Biochemist: How does a small helical binder hold on to a surface where exposed hydrophobic side chains sit among polar groups and charges of both signs? That is the problem posed by 50S ribosomal protein L7ae from a Bacillota bacterium.

The target sequence is: MKRGLSLLGFAQKAGKVVSGQIGCERAIKKKRAQLVLIAGDATPNTRELFVGLCCRHAVPYRIWGRKEDLGRAIGKTPRAAVAILDRQFASRLQSLIDDFNNPGERLEEDLWR

The starting minibinder is: NPLSEEEFSDFLDAILDSIERQMERFFRENGLSRRAKRALRRAYREIREAFVEGVYEEWLAAQ

The predicted pose of the binder on its target:
Amino acid sequence: MKRGLSLLGFAQKAGKVVSGQIGCERAIKKKRAQLVLIAGDATPNTRELFVGLCCRHAVPYRIWGRKEDLGRAIGKTPRAAVAILDRQFASRLQSLIDDFNNPGERLEEDLWR
Amino acid sequence: NPLSEEEFSDFLDAILDSIERQMERFFRENGLSRRAKRALRRAYREIREAFVEGVYEEWLAAQ
């Protein structure tokens, strides 16, 4: 958790992060998002919205962190969703999250079909 | 309109988040069926999408 949030903060400082429902939705639709983080305490609507968008646009996503943690990591108010715009940051962050959570991440994405 | 794109997006996010929290609170307090909650969430998402697109276009036109 702590290392992933620190990396998220670095990505934000590099200008490679957008956040919030509107920002992330636009980034996904414009094919700029390389990874989407959805807070674990997001509302059911927000979670369903982003899972659906990510699946339709073939964008990897992870349900990880809390709104307060994600917001604090990027110097903003609580954020239900954050999108990583850079492939290298996205890959590194995805690896950190997968090491923390568990193997089988790709099978979870398939379960939404 | 003097708001930046980010400030406008943050404003809309806050409004949508408040609506969604109130909607979920209503579901919890009134014991709506799983089917009813799913239908209302779907209806909200459709209205939300049209609303956000329309408001964002009006904001862009005012720049």

Structural biologist: It has to cover the nonpolar patches while finding partners for the polar groups it takes away from water. All the structures and binding effects here are predicted by computation, not measured in a laboratory.

Biochemist: What happens with the binder replacements L16E, D17E and R48L?

Structural biologist: Predicted affinity decreases sharply. In the parent sequence, the best design so far, Arg48 on helix 2 hydrogen-bonds to target Gln21 and forms a salt bridge with target Glu25. Leucine can do neither. On helix 1, Leu16 grazes target Gln21 and Ile22, and Asp17 grazes Gln21. The variant has no reliable pose, and the three effects cannot be separated.

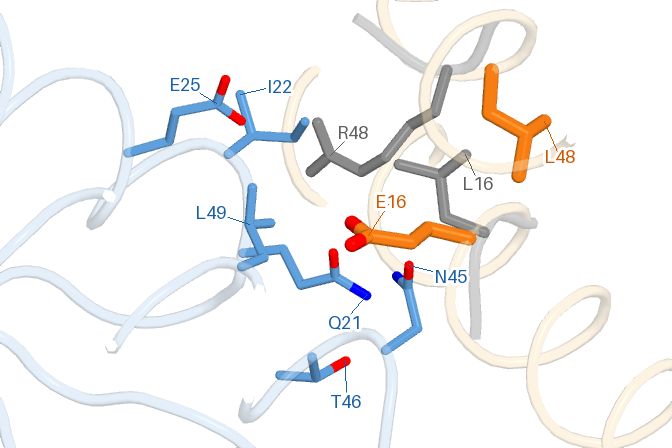
R48L and L16E overlaid on the parent pose near target Gln21, Ile22 and Glu25, with old side chains gray, new ones orange and target residues blue. The close-ups each come from a single predicted structure, whose polar contacts are dashed; only those that persist from model to model count as bonds in the text.

Biochemist: And E6S with R41T?

Structural biologist: That design is predicted to bind worse. Binder Glu6 originally pairs with target Lys76, and binder Arg41 rests against target Pro44. The shorter side chains may not reach those partners, though the variant's placement is uncertain.

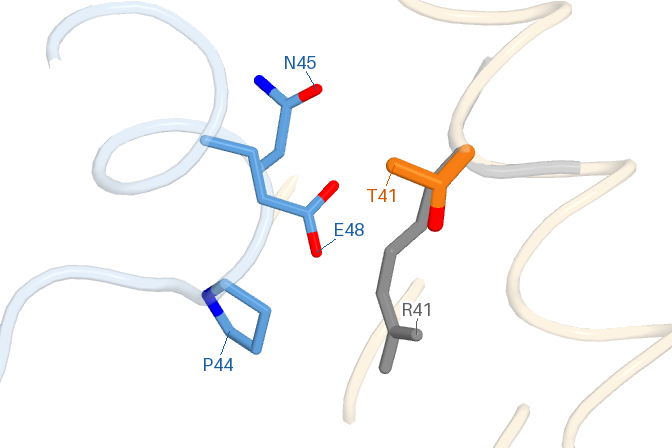
R41T overlaid on the parent pose near target Pro44, Asn45 and Glu48.

Biochemist: How about D10T, E24Y and Y56H?

Structural biologist: It greatly underperforms in silico. In the parent sequence, Asp10 pairs with target Arg79, Glu24 touches target Pro44, and Tyr56 lies against target Ile22 and Arg26. Losing a charge and shrinking the ring at 56 could both hurt, but there is no dependable pose to inspect.

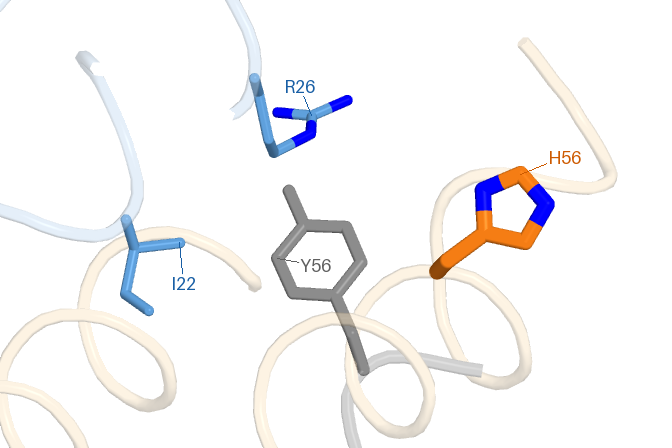
Y56H overlaid on the parent pose beside target Ile22 and Arg26.

Biochemist: What do D13H, E20Q and Y56E do?

Structural biologist: Predicted affinity decreases steeply. Binder Asp13 normally hydrogen-bonds to the backbone of target Gln21 and Ile22, while binder Glu20 bonds to target Gln21, Thr43, Asn45 and Thr46. Carboxylates suit such clusters of donors. This design removes both, along with the Tyr56 ring, and finds no convincing placement.

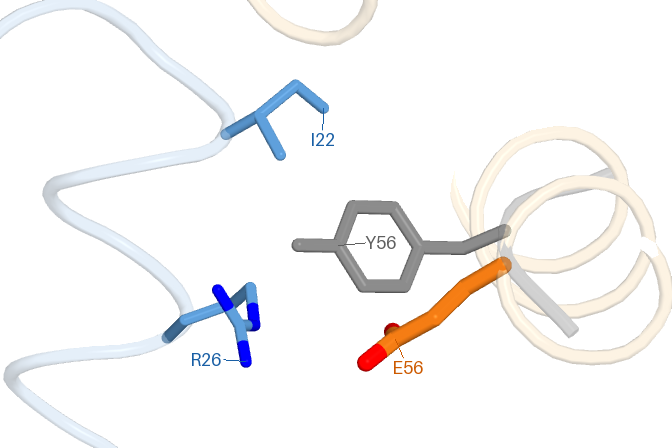
Y56E overlaid on the parent pose beside target Ile22 and Arg26.

Biochemist: And D13P, R48Q and Y56Q together?

Structural biologist: The design is predicted to bind far worse, with no trustworthy pose. Proline cannot reproduce Asp13's bonds to the target backbone and may distort helix 1. The glutamines lack Arg48's charge and Tyr56's broad packing face, so any of the three could contribute.

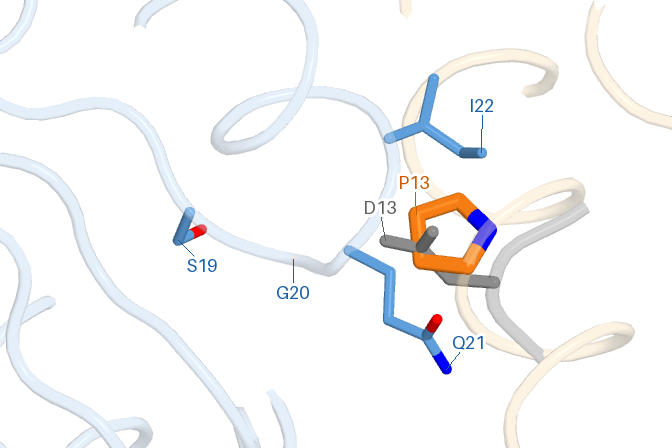
D13P overlaid on the parent pose near target Gly20, Gln21 and Ile22.

Biochemist: What does E20P do alone?

Structural biologist: It underperforms in silico. The carboxylate linking target Gln21 to the region around Asn45 disappears, and the pose becomes uncertain. Proline also lacks the backbone NH that a helix uses, so the cost may involve both contacts and folding.

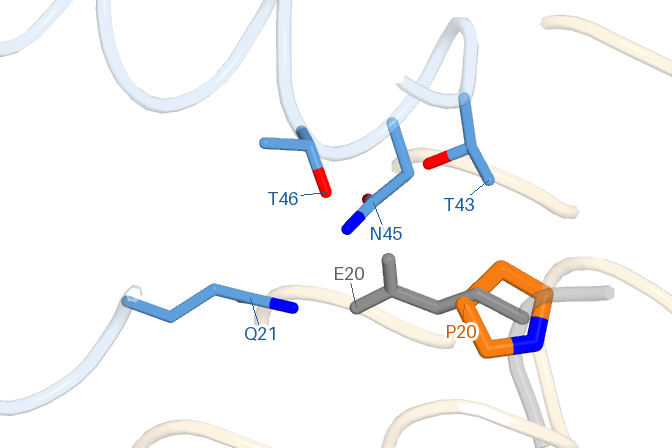
E20P overlaid on the parent pose near target Gln21, Thr43, Asn45 and Thr46.

Biochemist: What comes of E6V, D13Y and L16F?

Structural biologist: This design is predicted to bind much worse. Valine cannot keep binder Glu6's salt bridge with target Lys76. Tyrosine puts a bulky ring where the small Asp13 fits against target Gly20, Gln21 and Ile22, and phenylalanine enlarges Leu16, which only brushes the last two. Crowding and lost polar bonds are both plausible, but the pose is too uncertain to tell.

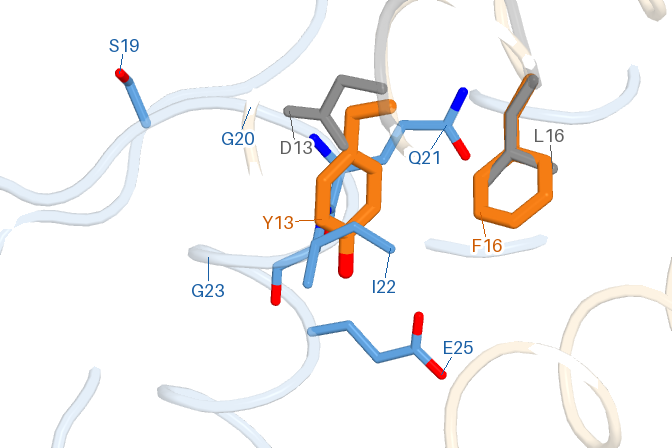
D13Y and L16F overlaid on the parent pose near target Gly20, Gln21 and Ile22.

Biochemist: And R48I alone?

Structural biologist: Predicted affinity decreases greatly, and here a single position is responsible. Isoleucine offers neither a donor for target Gln21 nor a positive charge for target Glu25. No reliable pose emerges, but I infer that this spot needs arginine's reach and polar tip.

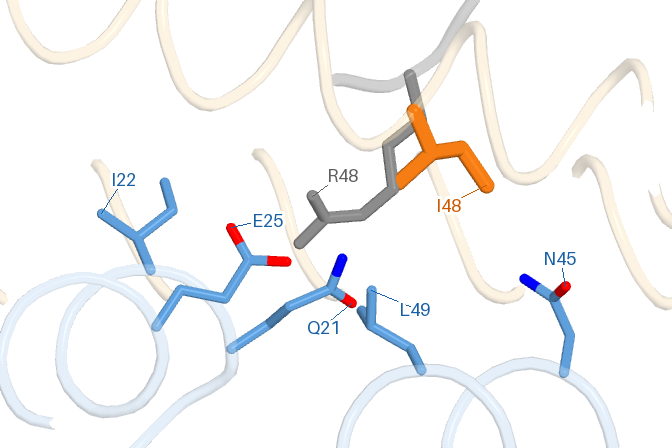
R48I near target Gln21, Ile22 and Glu25.

Biochemist: What about S9Q?

Structural biologist: This design is predicted to bind better and becomes the parent sequence. Both serine and glutamine contact target Ile22 from helix 1, but the longer side chain may cover it more fully. Binder Leu16 now also settles against Ile22, and binder Glu49 loses a close approach to the like-charged target Glu25.

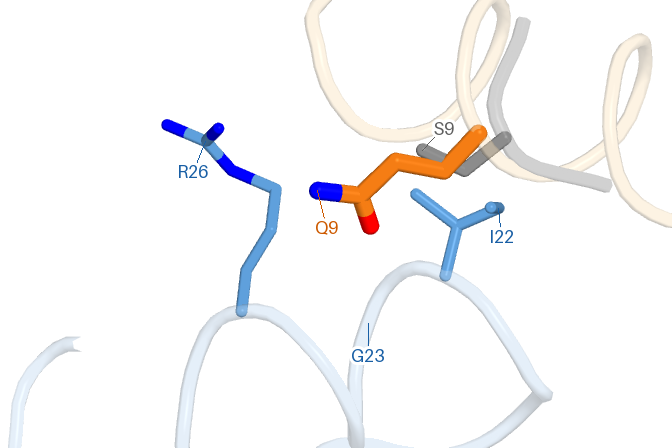
S9Q near target Ile22, Gly23 and Arg26.

Biochemist: How does R48Y fare on that background?

Structural biologist: It underperforms by a wide margin in silico. Arginine's bonds to target Gln21 and Glu25 give way to an unresolved pose. Tyrosine is large and can donate a hydrogen bond, so those properties seem insufficient without arginine's charge and flexibility.

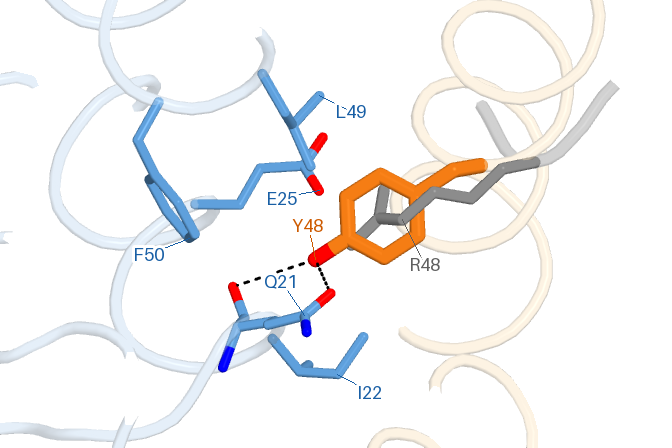
R48Y near target Gln21, Glu25 and Leu49.

Biochemist: And S4T with S18G?

Structural biologist: Predicted affinity is essentially unchanged, so the parent sequence stays. Neither binder position, 4 in a loop or 18 in helix 1, steadily touches the target before or after. Elsewhere, binder Glu24 gains contact with target Pro44, while binder Leu16 loses its packing against target Ile22.

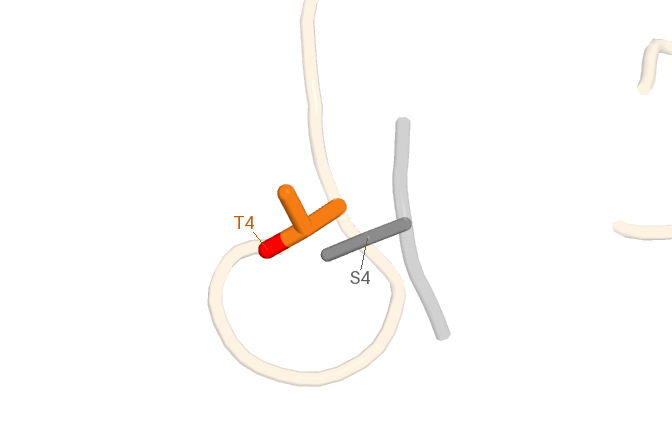
S4T, with no target residue close enough to draw.

Biochemist: What does V55S do?

Structural biologist: It is predicted to bind much worse. Val55 on helix 2 has no steady target contact, and the variant cannot be placed reliably, so contacts do not explain this. Perhaps valine supports the packing between the binder's own helices.

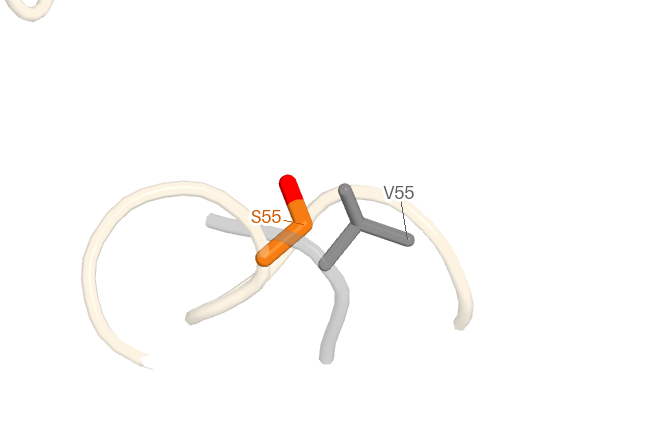
V55S overlaid on the parent pose, with no target residue close enough to draw.

Biochemist: What about Q9A, A36L and G54E?

Structural biologist: Predicted affinity decreases markedly. Ala9 still touches target Ile22, though it has less surface to offer, and binder Tyr56 loses a hydrogen bond to target Arg26. Positions 36 and 54 on helix 2 make no steady target contact in either design, but indirect effects from them remain possible.

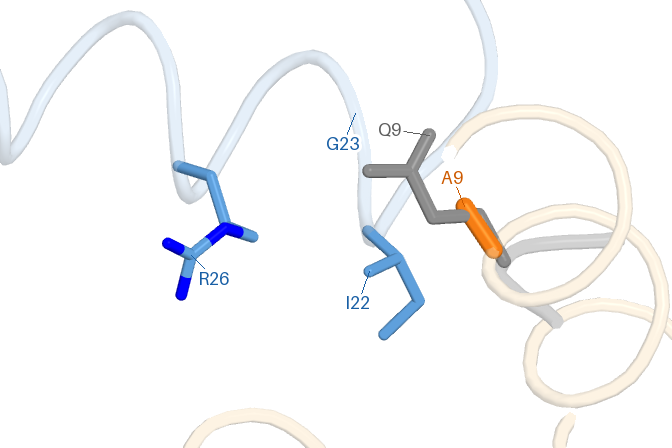
Q9A near target Ile22, Gly23 and Arg26.

Biochemist: And D17E, E49K and L60E?

Structural biologist: This design outperforms the parent sequence in silico, and all three replacements carry forward. Glu60 forms a salt bridge with target Arg26, where leucine has no steady contact. Glu17 now brushes target Gln21. Lys49 gives up a marginal contact with target Lys29 but removes a negative charge near target Glu25. Binder Glu20 also regains hydrogen bonds to target Thr43 and Thr46, and binder Glu24 meets target Pro44. Better charge matching is plausible, though no replacement is isolated.

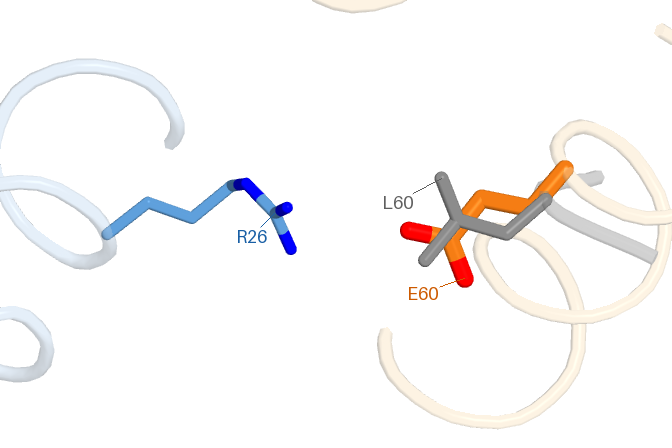
L60E beside target Arg26.

Biochemist: What follows from K49E with V52I?

Structural biologist: Predicted affinity decreases. Glu49 pairs with target Lys29 but also sits close to target Glu25, while Ile52 contacts target Ile22 as valine does. Binder Glu20, Arg41 and Tyr44 lose contacts with target Thr43, Pro44 and Asn45, respectively. Repulsion or extra bulk may shift the binder enough to outweigh the new salt bridge.

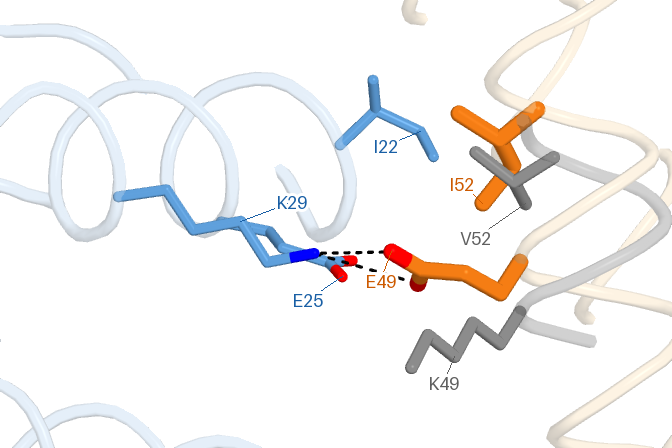
V52I and K49E near target Ile22, Glu25 and Lys29.

Biochemist: How about E5I, R41K and Y44L?

Structural biologist: That combination is predicted to bind far worse. In the parent sequence, Glu5 pairs with target Arg26, while Arg41 and Tyr44 lie against target Pro44 and Asn45. The variant has no dependable pose. Losing the acid, the flat guanidinium group or the aromatic ring could each matter.

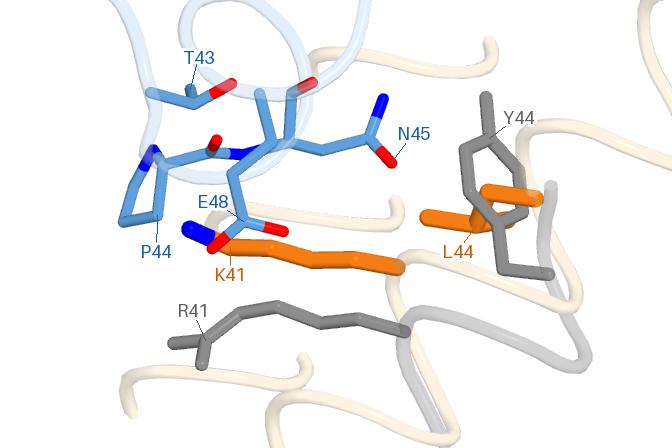
R41K and Y44L overlaid on the parent pose near target Pro44, Asn45 and Glu48.

Biochemist: What does E20P do in the current parent sequence?

Structural biologist: It underperforms heavily in silico. Pro20 only grazes target Thr43 and Asn45, whereas glutamate hydrogen-bonds to both, as well as to Gln21 and Thr46. This supports a role for that polar network, although helix distortion may contribute too.

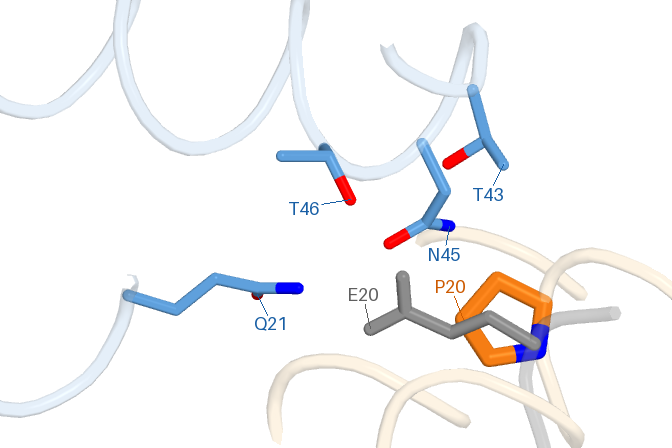
E20P near target Gln21, Thr43, Asn45 and Thr46.

Biochemist: And A36E with K37R?

Structural biologist: Predicted affinity increases, and both replacements are kept. Neither helix 2 position steadily contacts the target before or after, but nearby binder Arg41 gains a salt bridge with target Glu48. The benefit may be indirect, through the positioning of that helix.

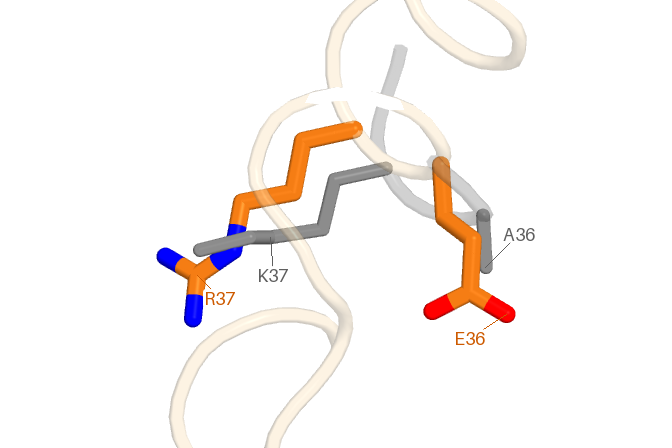
A36E and K37R, with no target residue close enough to draw.

Biochemist: Which design is best overall?

Structural biologist: That last one, carrying S9Q, D17E, A36E, K37R, E49K and L60E. It is predicted to bind far better than the starting design, with a confidently modelled interface.

Its sequence is: NPLSEEEFQDFLDAILESIERQMERFFRENGLSRRERRALRRAYREIRKAFVEGVYEEWEAAQ

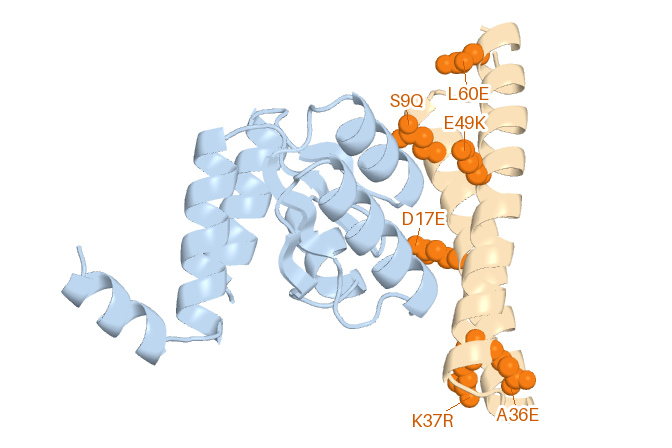
The final complex, with the target pale blue, the binder pale orange and side chains that differ from the start as orange spheres.

Biochemist: So what does this target want from a binder?

Structural biologist: The predictions favor covering target Ile22 with binder Gln9, Leu12, Leu16, Val52 and Tyr56, and satisfying the polar groups around it. That means an acid at binder position 13 for the backbone of target Gln21 and Ile22, another at 20 for target Gln21, Thr43, Asn45 and Thr46, and arginine at 48 for target Gln21 and Glu25. Among these positions, single replacements directly support Gln9, Glu20 and Arg48.

Farther out, binder Glu6 and Asp10 pair with target Lys76 and Arg79, binder Arg41 and Arg45 pair with target Glu48, and binder Tyr44 rests on target Asn45. The Glu60 salt bridge does not persist in the final model, so it looks less central. The predictions disfavor proline at binder position 20, hydrophobic or aromatic replacements at 48 and, more tentatively, an acid at 49. They also favor keeping binder Val55, even though it makes no steady contact with the target.